# Side-chain substitutions in a minibinder against PriC

The site on primosomal replication protein PriC from *Motilimonas* poses a mixed chemical problem. Its helices present leucine and alanine side chains beside acidic and basic groups, and an adjoining loop offers backbone groups for hydrogen bonding. A 63-residue minibinder has to cover the nonpolar surface while accommodating its polar neighbours.

Target sequence: MVDISQLSTRLAQLTQQCQTLDNQLTAQQRENFHFNKSLFAKPEKSLTGYCNQVGKRIKDLEQALTEGVSNQLIAHRCEALADQFAGLLKLVAQAQKGNGQLFSHHPAPEEKKLYQKLQKQYEYERRLEQMLAHSKQQGARLVGAEKRSAQQATKTLEGRLERCKTATFAVELAIREFESSSAFIGNF

Starting binder: MDELEREIRRKFKRGMRALGLQPSLSPKEVKSLMIKRLNAFISVDSEEEALKELMKLYDEVKS

Here is the predicted structure of the unmutated complex.
Amino acid sequence: MVDISQLSTRLAQLTQQCQTLDNQLTAQQRENFHFNKSLFAKPEKSLTGYCNQVGKRIKDLEQALTEGVSNQLIAHRCEALADQFAGLLKLVAQAQKGNGQLFSHHPAPEEKKLYQKLQKQYEYERRLEQMLAHSKQQGARLVGAEKRSAQQATKTLEGRLERCKTATFAVELAIREFESSSAFIGNF
Amino acid sequence: MDELEREIRRKFKRGMRALGLQPSLSPKEVKSLMIKRLNAFISVDSEEEALKELMKLYDEVKS
């Protein structure tokens, strides 16, 4: 079993910092937190709230490791977590230095859209893989016409998963081309 | 500053994909290295330290 307890330990340290900062922030500052839809599923009223979203993603990563999902899905979840930690650390650092403008910048729209789409694609893959595993398990318990119906449902889910993986690959390719273009702009 | 952050994120992501393409590693070994890489990235408080940790892990995988 791959040990991810260090992720939880680091998050606990960050959560303590966020709780302290949240006690120092005004209600207006907390309501005006910059919300990055590419990093977080929903807006939160506190830094601790964003820590909780990271905690849920760590639990999802642990479940994915236990279920033995593809290395590609694990890599994506690690990338999403790394991005969430980096974003949270930036907010914490700004709050610690007394910066009252927690929402002063928006990321580039096209880059944001690509990462948001990729996040959605990987979540669709995860959901379809779970549905497929459940469908196969249920079908194994059935006989006769009910088993044939369940096998058809499983076959339909397999087709949806394959099309989803194809769409995911297309998004990954687009991101790779975007990152090359951004490196061209930033590296030249 | 945004360029350094973008470079660090790019190197992290490229490293994750490179691990997934290692033909000599089992799927479990790949996942273990991915988690190790993530732990190194989140264990430091600065972007410069994060880049240094990622470079160390990349060199270890290549060796």

All structures and outcomes here come from computation, and no affinity has been measured. Each trial modifies the template, meaning the best design so far. Substitutions are always in the binder, and target residues are marked as PriC's.

## The two helices and the PriC loop

Trial 1 combines R9V, P27R and K31H. In helix 1, Arg9 forms a salt bridge with PriC Asp83. In helix 2, Pro27 grazes PriC Asn71, while Lys31 lies against PriC Leu65, Asn71 and Ile74 and hydrogen-bonds to the Val69 backbone. Predicted affinity rises, and this variant becomes the template.

In a shifted pose, His31 keeps the lysine's contacts, reaches PriC Gly68 and hydrogen-bonds to Asn71. Arg27 bonds to the backbone of PriC Gly68 and rests on Val69. A closer fit to this loop may outweigh the loss of the salt bridges from Arg9 and from binder Asp45 to PriC Arg10.

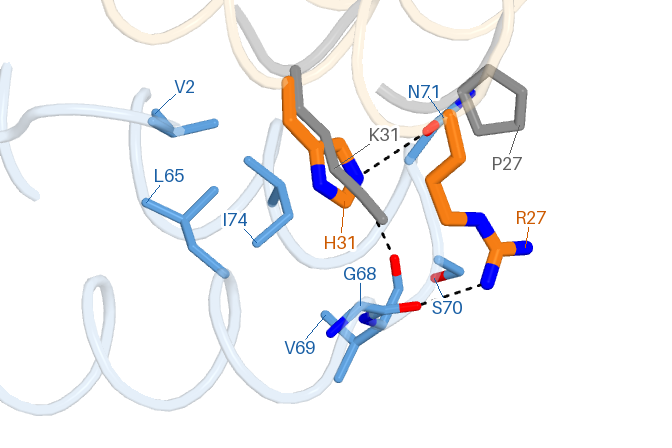
K31H and P27R near PriC Leu65, Gly68, Val69 and Asn71, with old side chains gray, new ones orange and target residues blue. These views use one predicted model apiece and draw its polar contacts as dashes; only those that persist from model to model count as bonds in the text.

Trial 2 introduces D2N, M16R and F41L. Asp2 pairs with PriC Lys90, Met16 covers PriC Ala75, Cys78 and Glu79, and Phe41 sits on PriC Ala82. The modelled interface deteriorates sharply, leaving no reliable pose from which to read contacts. Placing a charge on the largely nonpolar patch under Met16 is one possible cause.

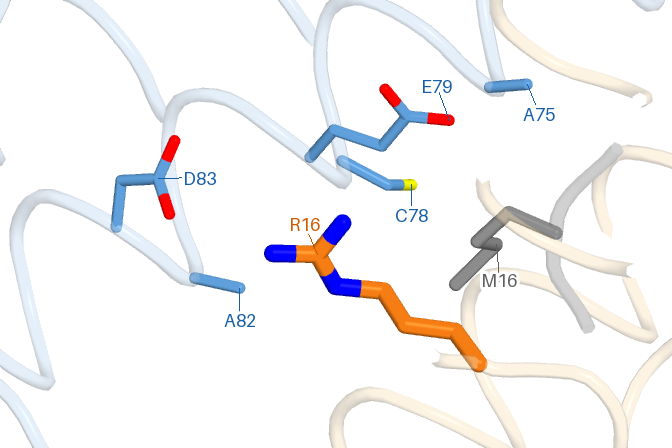
M16R overlaid on the template pose, near PriC Ala75, Cys78 and Glu79.

## The face of helix 2

Trial 3 makes V30F, L38I and F41Y. Val30 touches PriC Asn71, Leu38 nestles among PriC Leu7, Cys78, Leu81 and Ala82, and Phe41 also meets Ala82. Predicted affinity falls steeply, and the binder cannot be placed with confidence. All three replacements retain nonpolar character, so shape may be the difficulty.

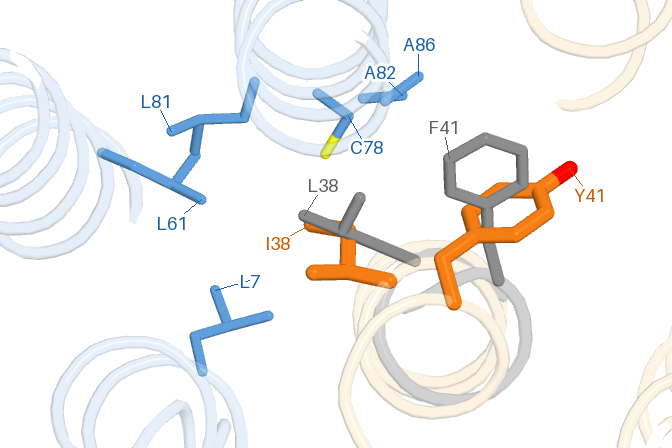
L38I and F41Y overlaid on the template pose, near PriC Leu7, Cys78, Leu81 and Ala82.

In trial 4, R27N and H31Y replace the residues bonded to the PriC loop, and S32K replaces a serine that brushes PriC Val2. The modelled interaction gets much weaker, with no dependable pose. Tyrosine may be too long to reproduce the histidine's hydrogen bonds.

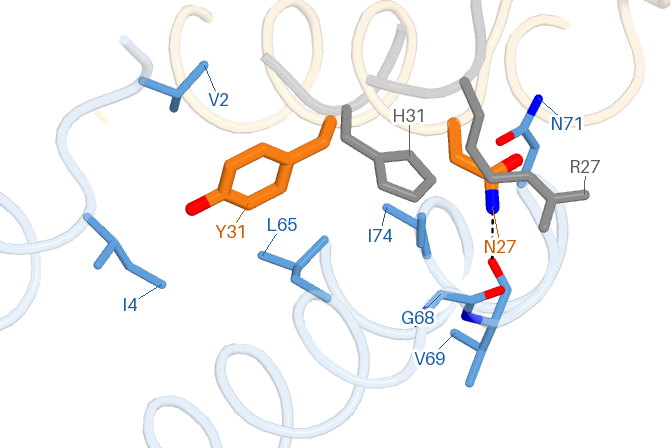
H31Y and R27N near PriC Leu65, Gly68, Val69 and Asn71.

Trial 5 tests V30M, H31M and I42W. Val30 and His31 both meet PriC Asn71, while Ile42 contacts PriC Leu7, Arg10 and Phe85. Predicted affinity falls a long way, and the arrangement is uncertain. Methionine lacks the histidine's hydrogen-bond donor, and tryptophan could crowd the space that isoleucine fills.

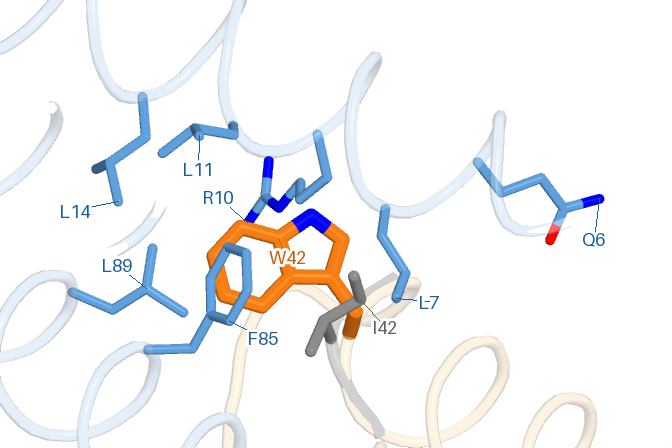
I42W overlaid on the template pose, near PriC Leu7, Arg10 and Phe85.

Trial 6 applies R27K, S32P and L38F, altering the bond to PriC Gly68, the light contact with PriC Val2 and the packing around PriC Cys78. The modelled interface deteriorates severely, and no convincing complex emerges. Proline tends to disrupt a helix, and an aromatic ring may not fit the leucine's site.

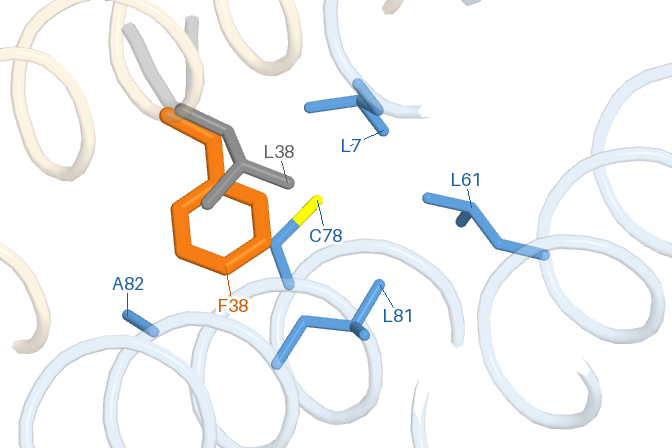
L38F overlaid on the template pose, near PriC Leu7, Cys78 and Leu81.

## Contacts with the acidic patch and its surroundings

Trial 7 combines K13H, L38D and N39F. Lys13 lies along PriC Glu79 and pairs with Asp83, Leu38 occupies its nonpolar site, and Asn39 hydrogen-bonds to PriC Gln6. Predicted affinity falls heavily, without a trustworthy pose. Burying aspartate is probably costly, and the other substitutions may forfeit polar contacts.

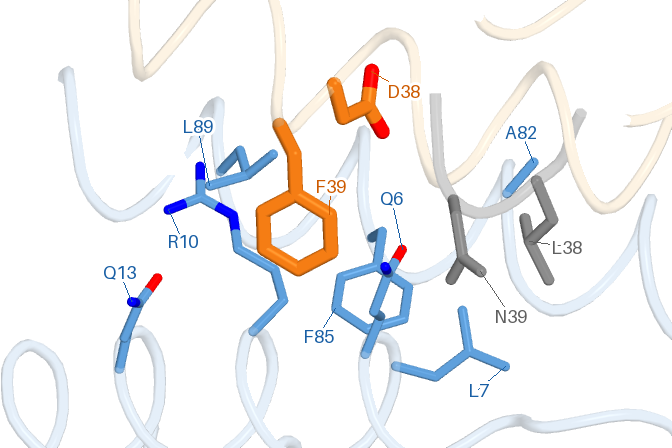
L38D and N39F overlaid on the template pose, near PriC Gln6, Leu7 and Ala82.

Trial 8 makes K13I and K28I. Lys13 supplies the salt bridge to PriC Asp83, whereas Lys28 only skims PriC Met1 and Val2. The modelled interaction gets far weaker, and the binder's placement is unresolved. Removing the positive charge from the acidic patch seems the likelier cause.

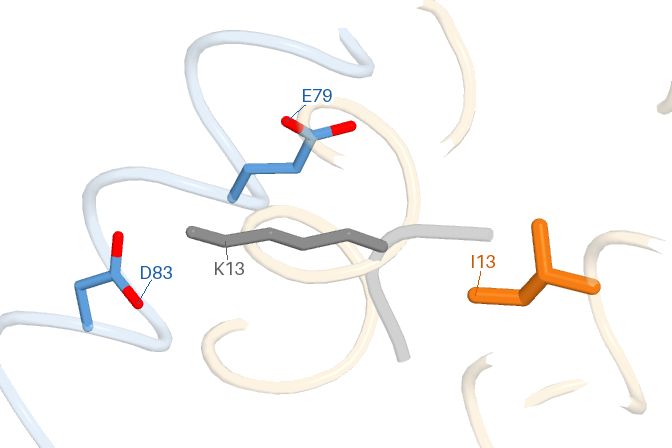
K13I overlaid on the template pose, near PriC Glu79 and Asp83.

Trial 9 introduces F12V, K13R and R27K, at positions touching PriC Ala82, the Glu79 and Asp83 patch, and the loop, respectively. Predicted affinity falls sharply, with no credible pose. Both basic positions stay positive, so the loss of phenylalanine's bulk is a plausible, unproven explanation.

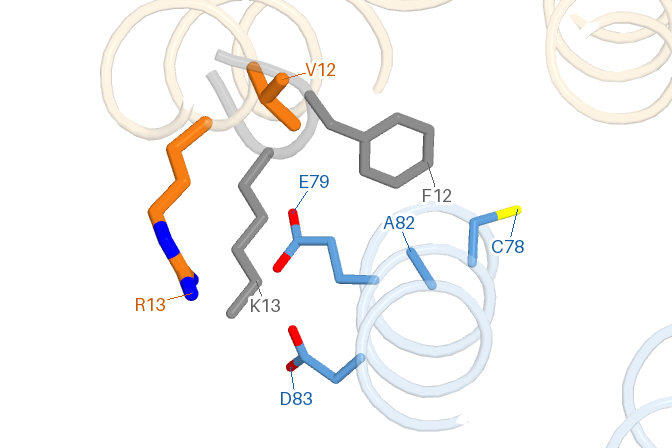
K13R and F12V overlaid on the template pose, near PriC Glu79, Ala82 and Asp83.

## The region around PriC Asn71 and Gln72

Trial 10 tests R27H, V30S and S32F. Arg27 holds the PriC loop at Gly68 and Val69, Val30 rests on PriC Asn71, and Ser32 is marginally in touch with PriC Val2. The modelled interface deteriorates greatly, so the trial 1 design remains the template.

The pose shifts. His27 hydrogen-bonds to PriC Asn71 and the Val69 backbone, Ser30 also bonds to Asn71, and Phe32 adds little. His31, however, loses its Val69 bond and its packing on Gly68 and Asn71. The new bonds may come at the expense of a better-placed anchor.

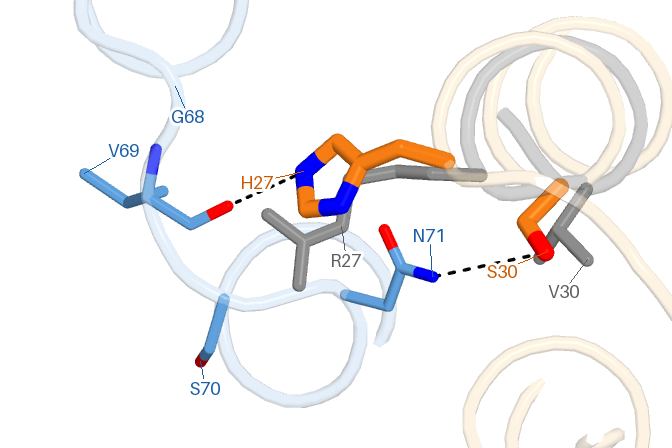
R27H and V30S near PriC Val69 and Asn71, with the old binder overlaid on the new pose.

Trial 11 makes L21N, P23K and S43V, replacing residues with no consistent target contact. The modelled interaction gets stronger, and all three substitutions are carried forward.

Asn21 hydrogen-bonds to PriC Gln72 and Val43 packs against PriC Gln6, while Lys23 remains unengaged. The pose adjusts: Phe12 reaches PriC Glu79, but Arg17 loses its salt bridge to it, and Ile35 and Leu38 leave PriC Leu61 and Leu81, respectively. New contacts at both edges of the site may account for the gain.

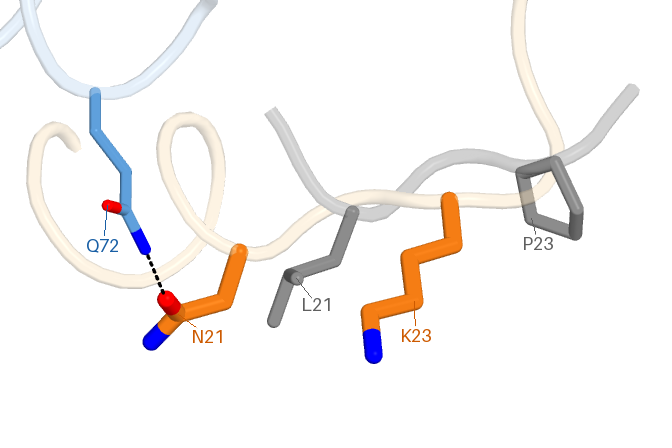
L21N and P23K, shown with PriC Gln72.

## Helix 1 and the flanking contacts

Trial 12 pairs K13R with G20A. Lys13 contacts PriC Glu79 but forms a salt bridge only with Asp83, and Gly20 makes faint contact with PriC Asn71, Gln72 and Ala75. Predicted affinity rises, giving a new template.

Arg13 bridges both acids and touches PriC Glu172, while Ala20 settles against PriC Gln72. The broad guanidinium group probably suits neighbouring carboxylates, and alanine favors a helix more than glycine does. This result also argues against K13R alone explaining trial 9.

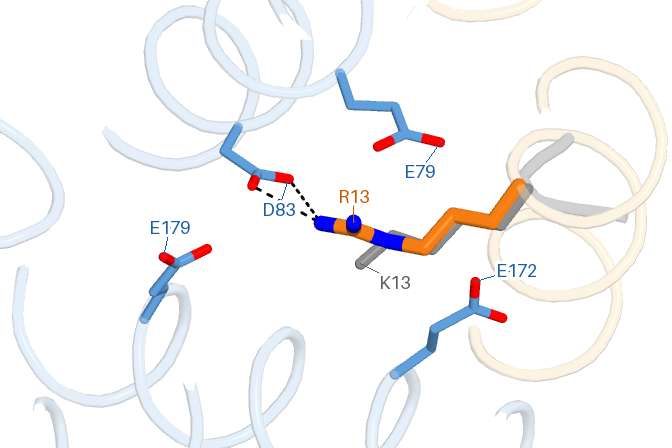
K13R near PriC Glu79, Asp83 and Glu172, with the old binder overlaid on the new pose.

Trial 13 applies R27T, K36R and N39I. Arg27 bonds to PriC Gly68, Lys36 has no stable partner, and Asn39 lies against PriC Gln6. The modelled interface deteriorates substantially. In an altered pose, Thr27 only grazes PriC Asn71, Arg36 remains free, and Ile39 touches PriC Gln6 and Leu7. The loop bond disappears, but the contacts do not establish which change is responsible.

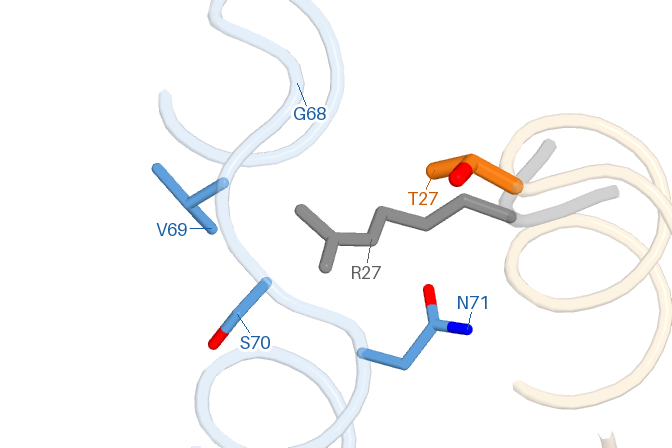
R27T near PriC Gly68, Val69 and Asn71.

Trial 14 combines R13K, R27S and H31Q, replacing the bridge across the acidic patch and both residues bonded to the PriC loop. Predicted affinity falls. Lys13 loses the salt bridge to PriC Glu79 and lies near the like-charged Arg176. Ser27 scarcely reaches the target, and Gln31 retains only PriC Leu65. Loosening both regions together probably explains the decline.

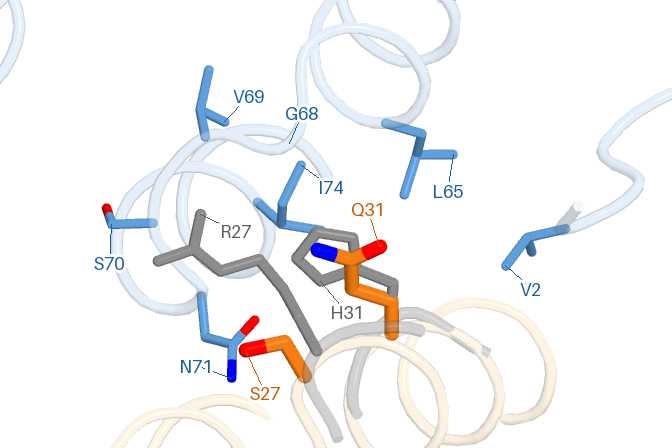
H31Q and R27S near PriC Leu65, Val69, Asn71 and Ile74.

Trial 15 introduces R13M, R17M and I42E. Arg13 pairs with PriC Glu79 and Asp83, Arg17 pairs with PriC Glu125 and Glu172, and Ile42 covers PriC Leu7, Arg10, Ala82 and Phe85. The modelled interaction gets much weaker, and no pose is well supported. Removing these salt bridges and putting a carboxylate on a mostly nonpolar surface could each contribute.

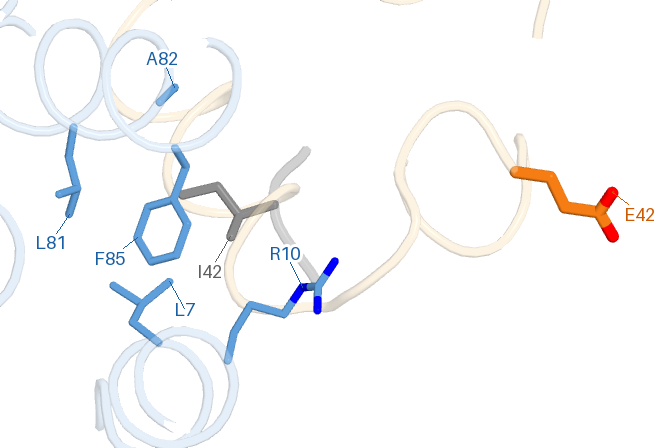
I42E overlaid on the template pose, near PriC Leu7, Arg10 and Phe85.

Trial 16 makes L19N, R27T and M34S. Leu19 brushes PriC Asn71, Arg27 bonds to the loop, and Met34 lies on PriC Asn71, Ile74 and Ala75. The modelled interface improves, and the substitutions are kept.

None of the new side chains makes substantial contact, so the gain is not readily explained. Elsewhere, Arg13 reaches PriC Phe169, Arg17 meets PriC Glu79 and Ala20 meets PriC Asn71, suggesting that helix 1 sits closer. Since R27T also appears in trial 13, its effect either depends on context or is outweighed by the accompanying substitutions.

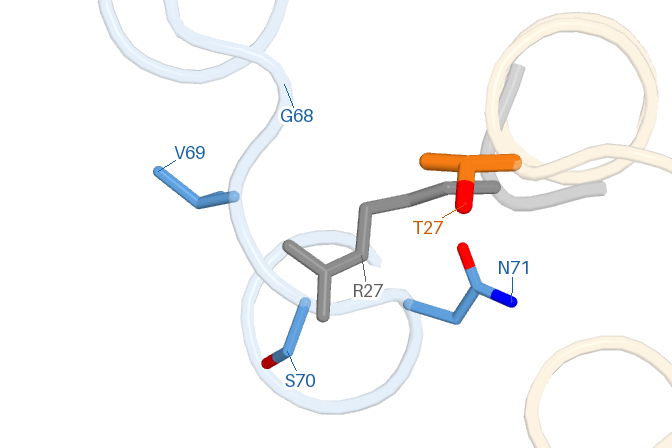
R27T beside PriC Gly68, Val69, Ser70 and Asn71.

## The complete interface

The trial 16 design is the best overall, with a confidently modelled interface and a predicted affinity far above that of the start. It carries R9V, K13R, L19N, G20A, L21N, P23K, P27T, K31H, M34S and S43V.

Final binder: MDELEREIVRKFRRGMRANANQKSLSTKEVHSLSIKRLNAFIVVDSEEEALKELMKLYDEVKS

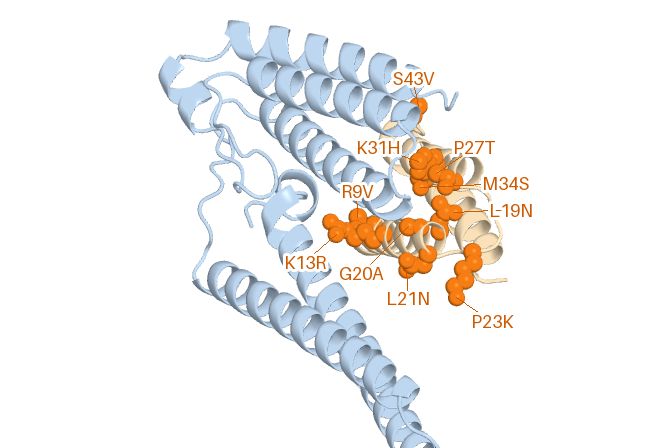
The final complex, with PriC pale blue, the binder pale orange and side chains that differ from the start as orange spheres.

Every trial changes several residues, so preferences at single positions remain inferences. On helix 1, the predictions favor arginine at 13 and 17, facing PriC Glu79, Asp83 and Glu172. A small Ala20 and a polar Asn21 suit PriC Gln72. On helix 2, they favor histidine at 31, which combines packing with hydrogen bonds to PriC Val69 and Asn71, whereas long side chains at 27 and 34 are dispensable.

Between these polar contacts, the models favor nonpolar coverage. Phe12, Met16, Leu38, Phe41 and Ile42 cover the surface around PriC Cys78, Ala82 and Phe85, Ile35 meets PriC Val2, Ile4 and Leu65, and Val43 meets PriC Gln6. The predictions argue against neutralizing position 13, replacing His31, reshaping Leu38, or putting charged side chains at 16, 38 or 42.